A nanobody against an Escherichia coli FxLYD domain-containing protein

The starting design was a 117-residue nanobody that sat across several strands and a neighbouring loop region of an FxLYD domain-containing protein from Escherichia coli. All structures and binding effects described here were computed, and none was measured.

Target sequence: ALAVGNSQIALSNLHVENTPSGTKAIVGYTENKSNSVVKNAYVKFNLLKDGVVIGQTIDTASNLEPGQKWKIQAFINTFNGSPDSFCTRPP

Starting nanobody: QVQLVESGGGLVQAGGSLRLSCAASGIISPILEMAWYRQDPGKQRALVARIWLYGMPEYDDSVKGRFTISRDNAKNTVHLQMNSLKPEDTAVYYCNALDSVTKREYWGQGTQVTVSS

The two are predicted to dock like this:
């Protein structure tokens, strides 16, 4: 199951970085705030330009132990234009 | 050894259809994204369509309504159904896959699609 938002998975330090390959990515961390393993976690992002969604990206991880952090790396590759912002979206 | 093998290209008249397929082998992690790119002579590869592990197909505006991407996760296979083909769709089409764990991209060797008027 995927958990996003104010459930038992917390997101922090979300920002865009250049990767070594030259592709940009949304980077940040998830943390399992619960007392149980989260078997399948993923986060979805809308990619926006001038307030309009122009693409999406995701990242995923398996078997996050309680308290474990997972470093997000969600590559940005849009068909039309470069996004200027992003937001999380529910599963 | 990771291998992406495209098939289904060829010569077709304008207005016709082709179905491209790509089978990925040697990737043990879930494949986060499978995609088709195309390359016109003298130009860079351009993303045509992609589909994420959990669905959500996306298309370049020039192919919306004509092309359909789908994937079979059990076989690590992606398909591109290309209908109402136009001469400007002529290109080498490349399969691309993104490993969810390693974040490595893999590319096929390409398959030629030629659309005659």
């Amino acid at each position: 199951a995927l958990a996003v938002g104010n459930s038992q998975i917390a997101l922090s330090n979300l920002h865009v970085e250049n990767t070594p390959s030259g592709t940009k990515a949304i980077v940040g961390y998830t943390e399992n705030k619960s007392n149980s393993v989260v078997k399948n976690a993923y986060v979805k992002f809308n990619l926006l330009k001038d307030g309009v969604v122009i693409g999406q990206t995701i990242d995923t991880a398996s078997n996050l132990e309680p308290g474990q952090k997972w470093k997000i790396q969600a590559f940005i590759n849009t068909f039309n234009g470069s996004p200027d912002s992003f937001c999380t979206r529910p599963p | 050894q990771v291998q992406l093998v495209e098939s289904g290209g060829g010569l077709v008249q304008a207005g016709g259809s082709l179905r491209l397929s790509c089978a990925a082998s040697g990737i043990i992690s879930p494949i986060l994204e499978m995609a088709w790119y195309r390359q016109d002579p003298g130009k860079q590869r351009a993303l045509v369509a992609r589909i994420w592990l959990y669905g959500m197909p996306e298309y370049d505006d020039s192919v919306k309504g004509r092309f359909t991407i789908s994937r079979d996760n059990a076989k690590n296979t992606v398909h591109l159904q290309m209908n109402s083909l136009k001469p400007e769709d002529t290109a080498v089409y490349y399969c691309n896959a993104l490993d969810s764990v390693t974040k490595r991209e893999y590319w096929g060797q390409g398959t030629q699609v030629t659309v005659s008027s």

Numbering runs sequentially along each chain, without an antibody scheme. Along the target's strands, binder L32 in CDR1 lay against I58, while W52, Y54 and M56 in CDR2 met T57 and I58, Y42, and K44, respectively. Binder E58 hydrogen-bonded to the backbone of target Q56. In CDR3, L98 rested on target F75, and K103 formed a salt bridge with target D59. In the loop region, target N77 made hydrogen bonds with binder Y37 and R50, and target F79 nestled against binder L47, E58 and D60. Every mutation below was made in the binder, on the running best.

The first mutant carried Y54F in CDR2, and its predicted binding surpassed that of the starting design. The ring still lay against target Y42, suggesting that the hydroxyl was dispensable. Binder L32 gained contact with target T60, R50 bonded to the backbone of target Q56, and E58 moved its hydrogen bond to that residue's side chain. This became the running best.

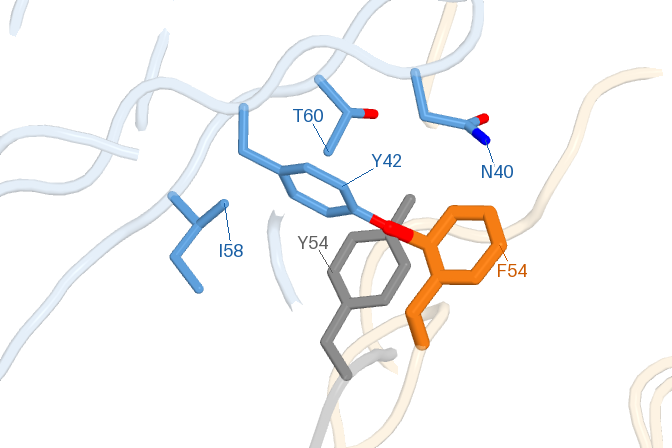
Y54F near target Y42 and I58, with the old side chain gray, the new one orange and target residues blue. Throughout, dashed lines are the polar contacts of just the one model drawn; the description keeps to bonds found in a majority of the models.

With S100R in CDR3, predicted binding deteriorated sharply. The serine had only grazed target D59 and T60, yet the mutant could not be placed reliably on the target. So slight an original contact did not explain the loss, and the mutation was dropped.

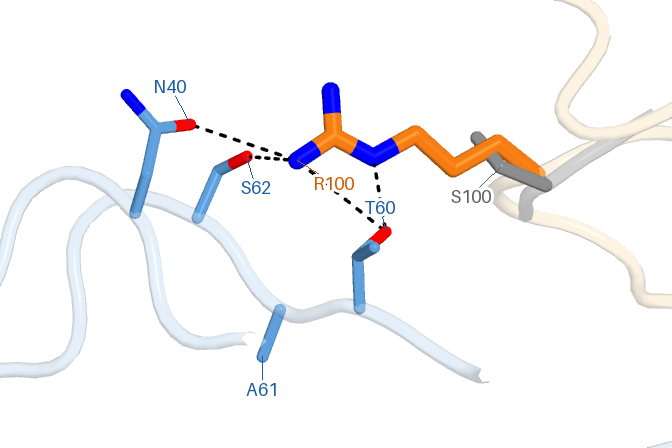
S100R near target T60, A61 and S62.

After L32Y, E58I and L98M, the modelled interface was plausibly far less stable, with no dependable binding position. The binder's leucines had met target T60 and F75, and its glutamate had bonded to target Q56. Isoleucine cannot make that side-chain hydrogen bond, but any of the three mutations could have been responsible. None was kept.

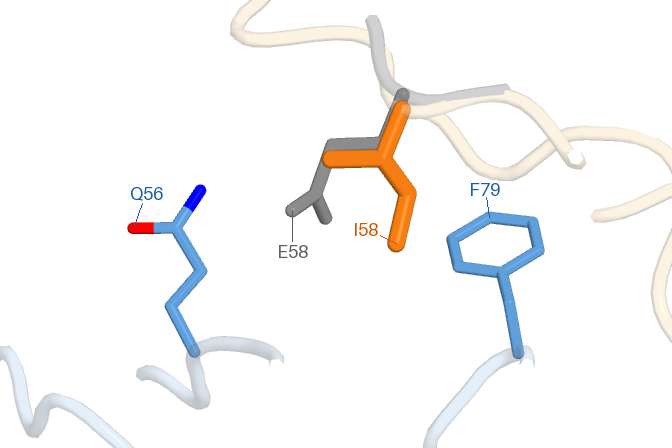
E58I near target Q56 and F79, overlaid on the earlier design's pose.

Predicted binding by the L32F, R50F and E105H mutant trailed far behind the running best, and its placement was uncertain. Binder R50 had hydrogen-bonded to the backbone of target Q56 and N77, which a phenylalanine ring cannot do. That was a possible cause, although L32F also added bulk beside target T60, and E105H altered a CDR3 residue that brushed target T23 and N77. The set was discarded.

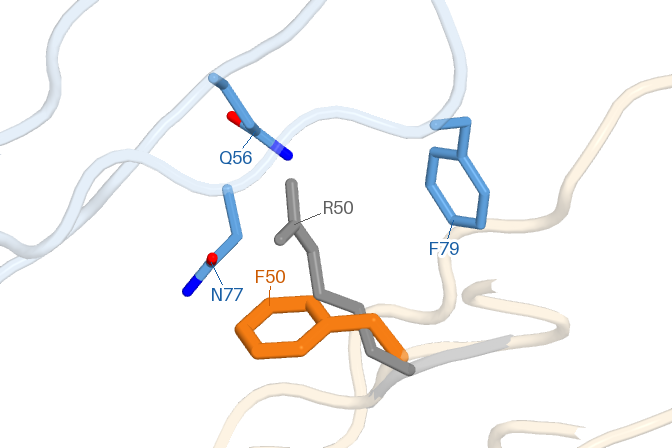
R50F near target Q56, N77 and F79, overlaid on the earlier design's pose.

Combining F54K, S100H and K103Q made computed binding much worse, leaving no trustworthy complex. Neutral glutamine could not replace binder K103 in the salt bridge with target D59. Lysine also brought a charge where F54 had met target Y42, and histidine enlarged the peripheral S100. These effects could not be separated, and the running best stood.

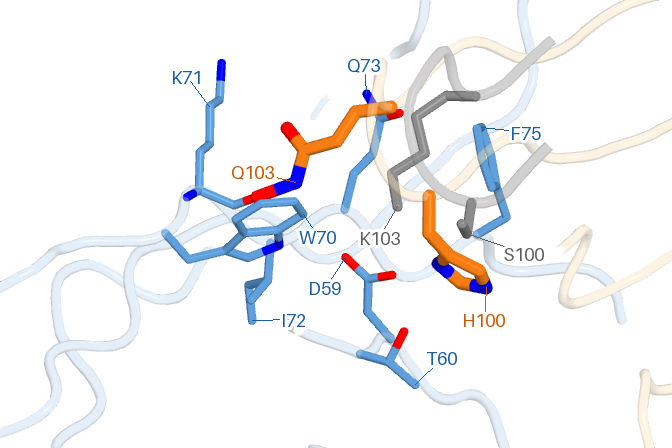
K103Q and S100H near target D59, T60, Q73 and F75.

With L32Y, W52I and K103T, the predicted interface was plausibly much less stable, and no convincing arrangement emerged. The binder lost the broad tryptophan ring that had covered target T57 and I58, along with the charge facing target D59, while gaining bulk beside target T60. Each could have contributed, and all were left behind.

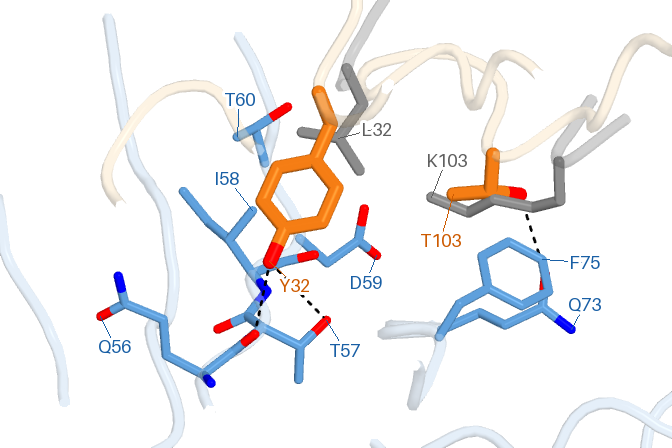
K103T and L32Y near target I58, D59, T60 and Q73.

Binding by the L32D and E105Q mutant was predicted to fall far short of the running best, with its position unresolved. Binder L32 had offered a nonpolar surface to target T60, so aspartate may have been costly to bury, especially near the like charge of target D59. E105 had made only glancing contacts, but this pair could not isolate either effect and was dropped.

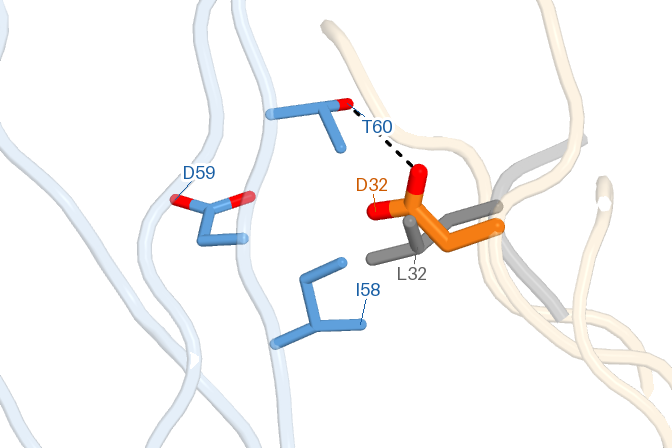
L32D near target I58, D59 and T60.

After E58D in CDR2, predicted binding remained comparable. The shorter acid kept its contact with target F79, but both it and binder R50 lost hydrogen bonding to target Q56. Binder Y37 bonded to target N77, and W52 and M56 gained contact with target Q56 and K44, perhaps in compensation. The running best kept its glutamate.

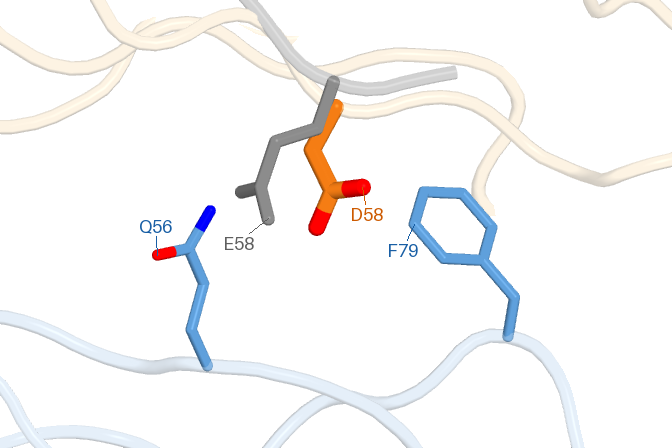
E58D near target Q56 and F79.

With E58M, the modelled interface was plausibly far less stable, and the binder found no reliable placement. Methionine is about as long as glutamate but lacks its charge. Since aspartate had been tolerated without bonding to target Q56, acidic or polar character probably mattered more than that particular bond. Methionine was not kept.

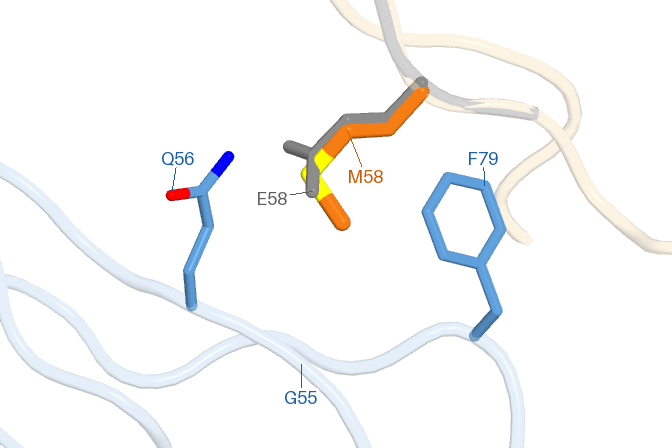
E58M near target Q56 and F79, overlaid on the earlier design's pose.

Predicted binding by the F54V, E58D and Y59R mutant, all in CDR2, surpassed that of the running best. Valine still reached target Y42, aspartate lay against target F79, and arginine only skimmed F79, as tyrosine had. Binder Y37 bonded to target N77, and W52 met target Q56. E58D alone had made little difference, so the gain presumably involved the other mutations or their combination. All three were carried forward.

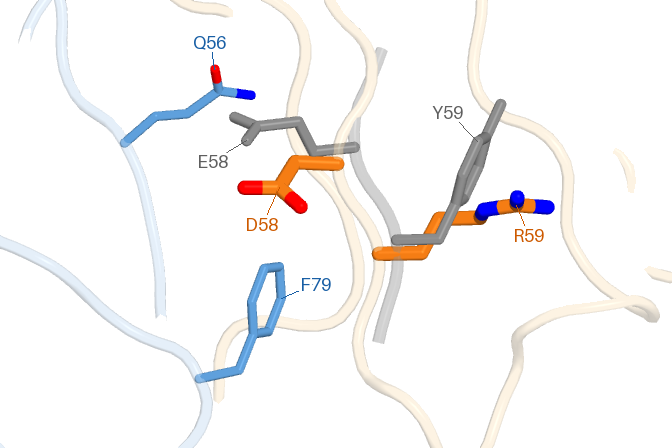
E58D and Y59R near target Q56 and F79.

With E105Q alone, computed binding improved. Neither glutamate nor glutamine made lasting contact with the target, although binder M56 now met target Y42. Removing a negative charge may have helped indirectly, but the contacts offered no clear explanation. The mutation joined the running best, and its success here cast suspicion on L32D in the earlier pair.

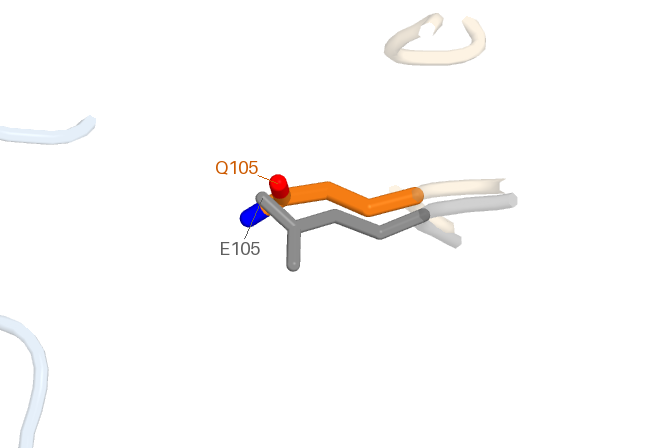
E105Q, with no target residue close enough to be drawn.

When S100R was made on this newer background, the predicted interface was plausibly as stable as before. Arginine settled against target T60, which serine had only grazed. Binder W52 and V54 gained contact with target T57 and I58, and K103 bonded to the backbone of target Q73. These additions brought no clear benefit, so serine stayed. The contrast with the earlier S100R mutant suggested that its effect depended on the surrounding sequence.

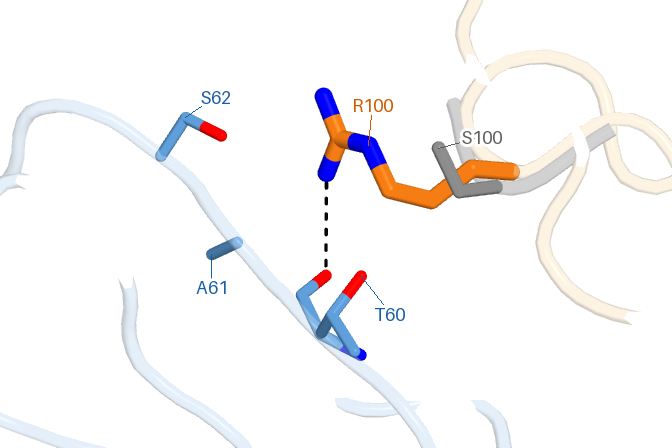
S100R near target T60, A61 and S62.

Modelled binding by the L32S and R50Q mutant lagged far behind the running best, with no credible complex. Binder L32 had spanned target I58, D59 and T60, a surface too large for serine to cover. Glutamine can donate hydrogen bonds, but may have been too short to replace R50 at the backbone of target Q56 and N77. Either could explain the loss, and neither was kept.

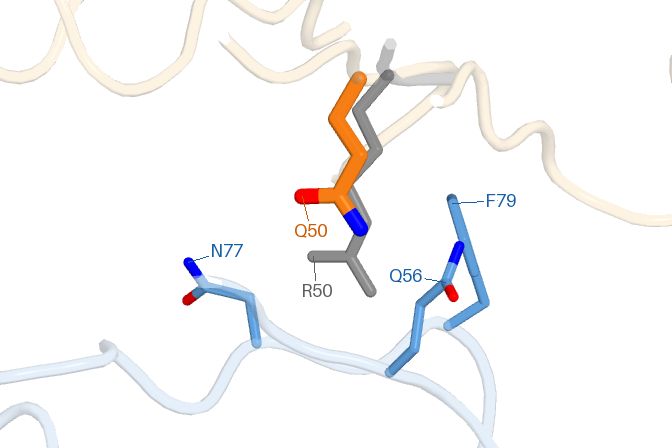
R50Q near target Q56, N77 and F79.

After W52F, predicted binding remained comparable. Phenylalanine covered target Q56 and I58, as tryptophan had, and also met T57, so a smaller aromatic ring seemed sufficient. Binder L47 and M56 gained contact with target N77 and Q56, while V54 left target Y42. Binder R50 lost its hydrogen bonds to the target backbone, suggesting that these were not indispensable. Tryptophan was retained.

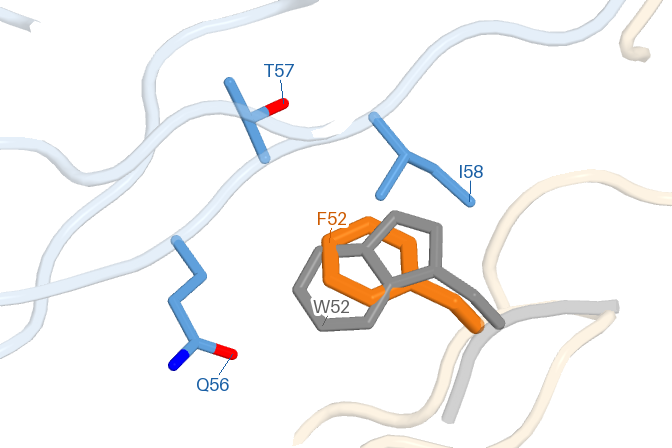
W52F near target Q56, T57 and I58.

With M56I and L98I, the computed interface was plausibly more stable. Binder position 56 traded target Y42 for I58, while position 98 stayed on target F75. Binder W52 gained contact with target T57, and D58 with target Q56. Isoleucine is branched and less flexible than methionine, which may have suited the nonpolar patch at target I58, but neither mutation could be credited alone. Both entered the running best.

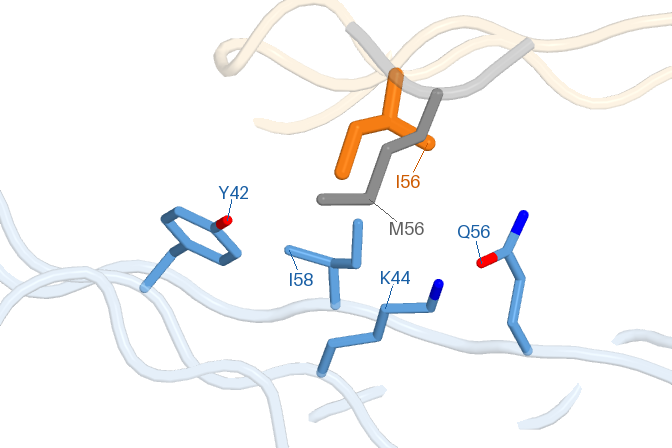
M56I near target Y42, K44, Q56 and I58.

Predicted binding by the L32F, W52V and D58V mutant trailed the running best by a wide margin, and its placement was unreliable. It enlarged the residue beside target D59 and T60, removed the ring over target Q56 to I58, and lost the acid beside target Q56 and F79. The last change echoed E58M, though the others may also have hurt. The set was discarded.

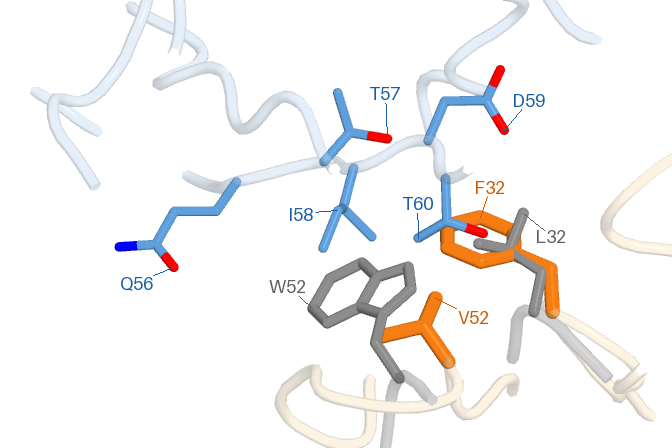
L32F and W52V near target Q56, T57, I58, D59 and T60.

With R59F, modelled binding remained comparable. Both side chains only brushed target F79, and other contacts were unchanged. The binder's positive charge here therefore seemed unimportant, but with nothing gained, arginine stayed.

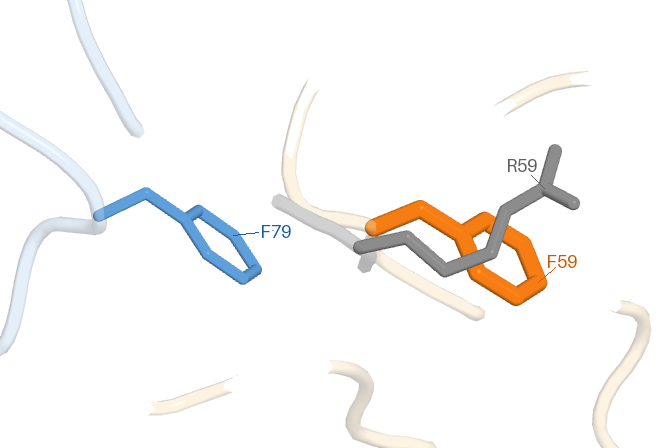
R59F near target F79.

After L53A, P57T and D58G in CDR2, the predicted interface was plausibly less stable. Binder positions 53 and 57 lost their faint contacts with target T60 and Q56. Glycine gave up the aspartate's contact with target Q56 and hardly reached F79, while binder R50 settled against target N77. Lost packing and a more flexible loop could both have contributed, and the mutations were not kept.

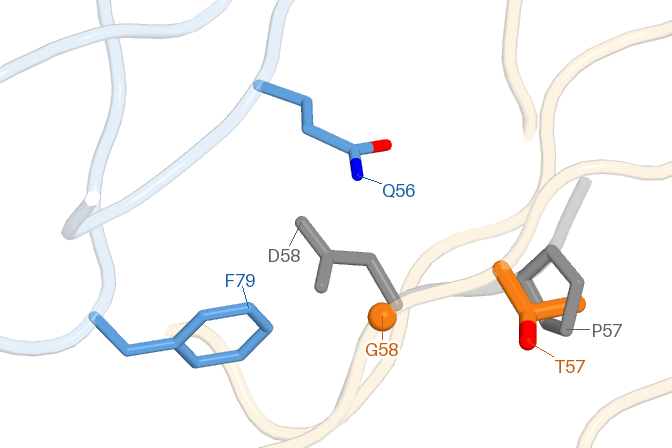
D58G and P57T near target Q56 and F79.

The best design overall was thus the one completed by M56I and L98I. It differed from the start by Y54V, M56I, E58D, Y59R, L98I and E105Q. Its interface was modelled with confidence, and its predicted binding was far better than at the start.

Final nanobody: QVQLVESGGGLVQAGGSLRLSCAASGIISPILEMAWYRQDPGKQRALVARIWLVGIPDRDDSVKGRFTISRDNAKNTVHLQMNSLKPEDTAVYYCNAIDSVTKRQYWGQGTQVTVSS

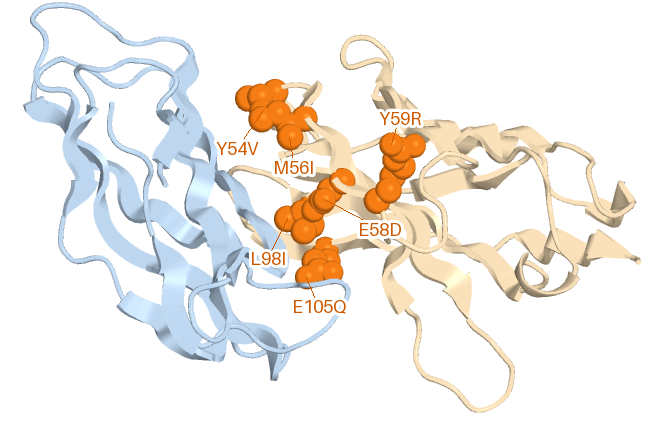
The whole final complex, with the target pale blue, the binder pale orange and side chains that differ from the start as orange spheres.

For this target, the predictions favored nonpolar cover over the strands: leucine at binder position 32 against target D59 and T60, an aromatic ring at 52 over target Q56 to I58, valine at 54 against target Y42, and isoleucines at 56 and 98 against target I58 and F75. Around that cover they favored an acid at binder 58 beside target Q56 and F79, R50 facing the target backbone, and K103 paired with target D59. Binder Y37 at target N77, and L47 and D60 at target F79, completed the interface but were never varied. Away from the main contacts, glutamine was preferred to glutamate at binder 105, position 59 was tolerant, and arginine at 100 offered no gain.

The clearest change to avoid was a nonpolar side chain at binder 58. The predictions also discouraged replacing L32, R50 or K103, or removing the ring at 52, although those changes were only ever tried alongside others.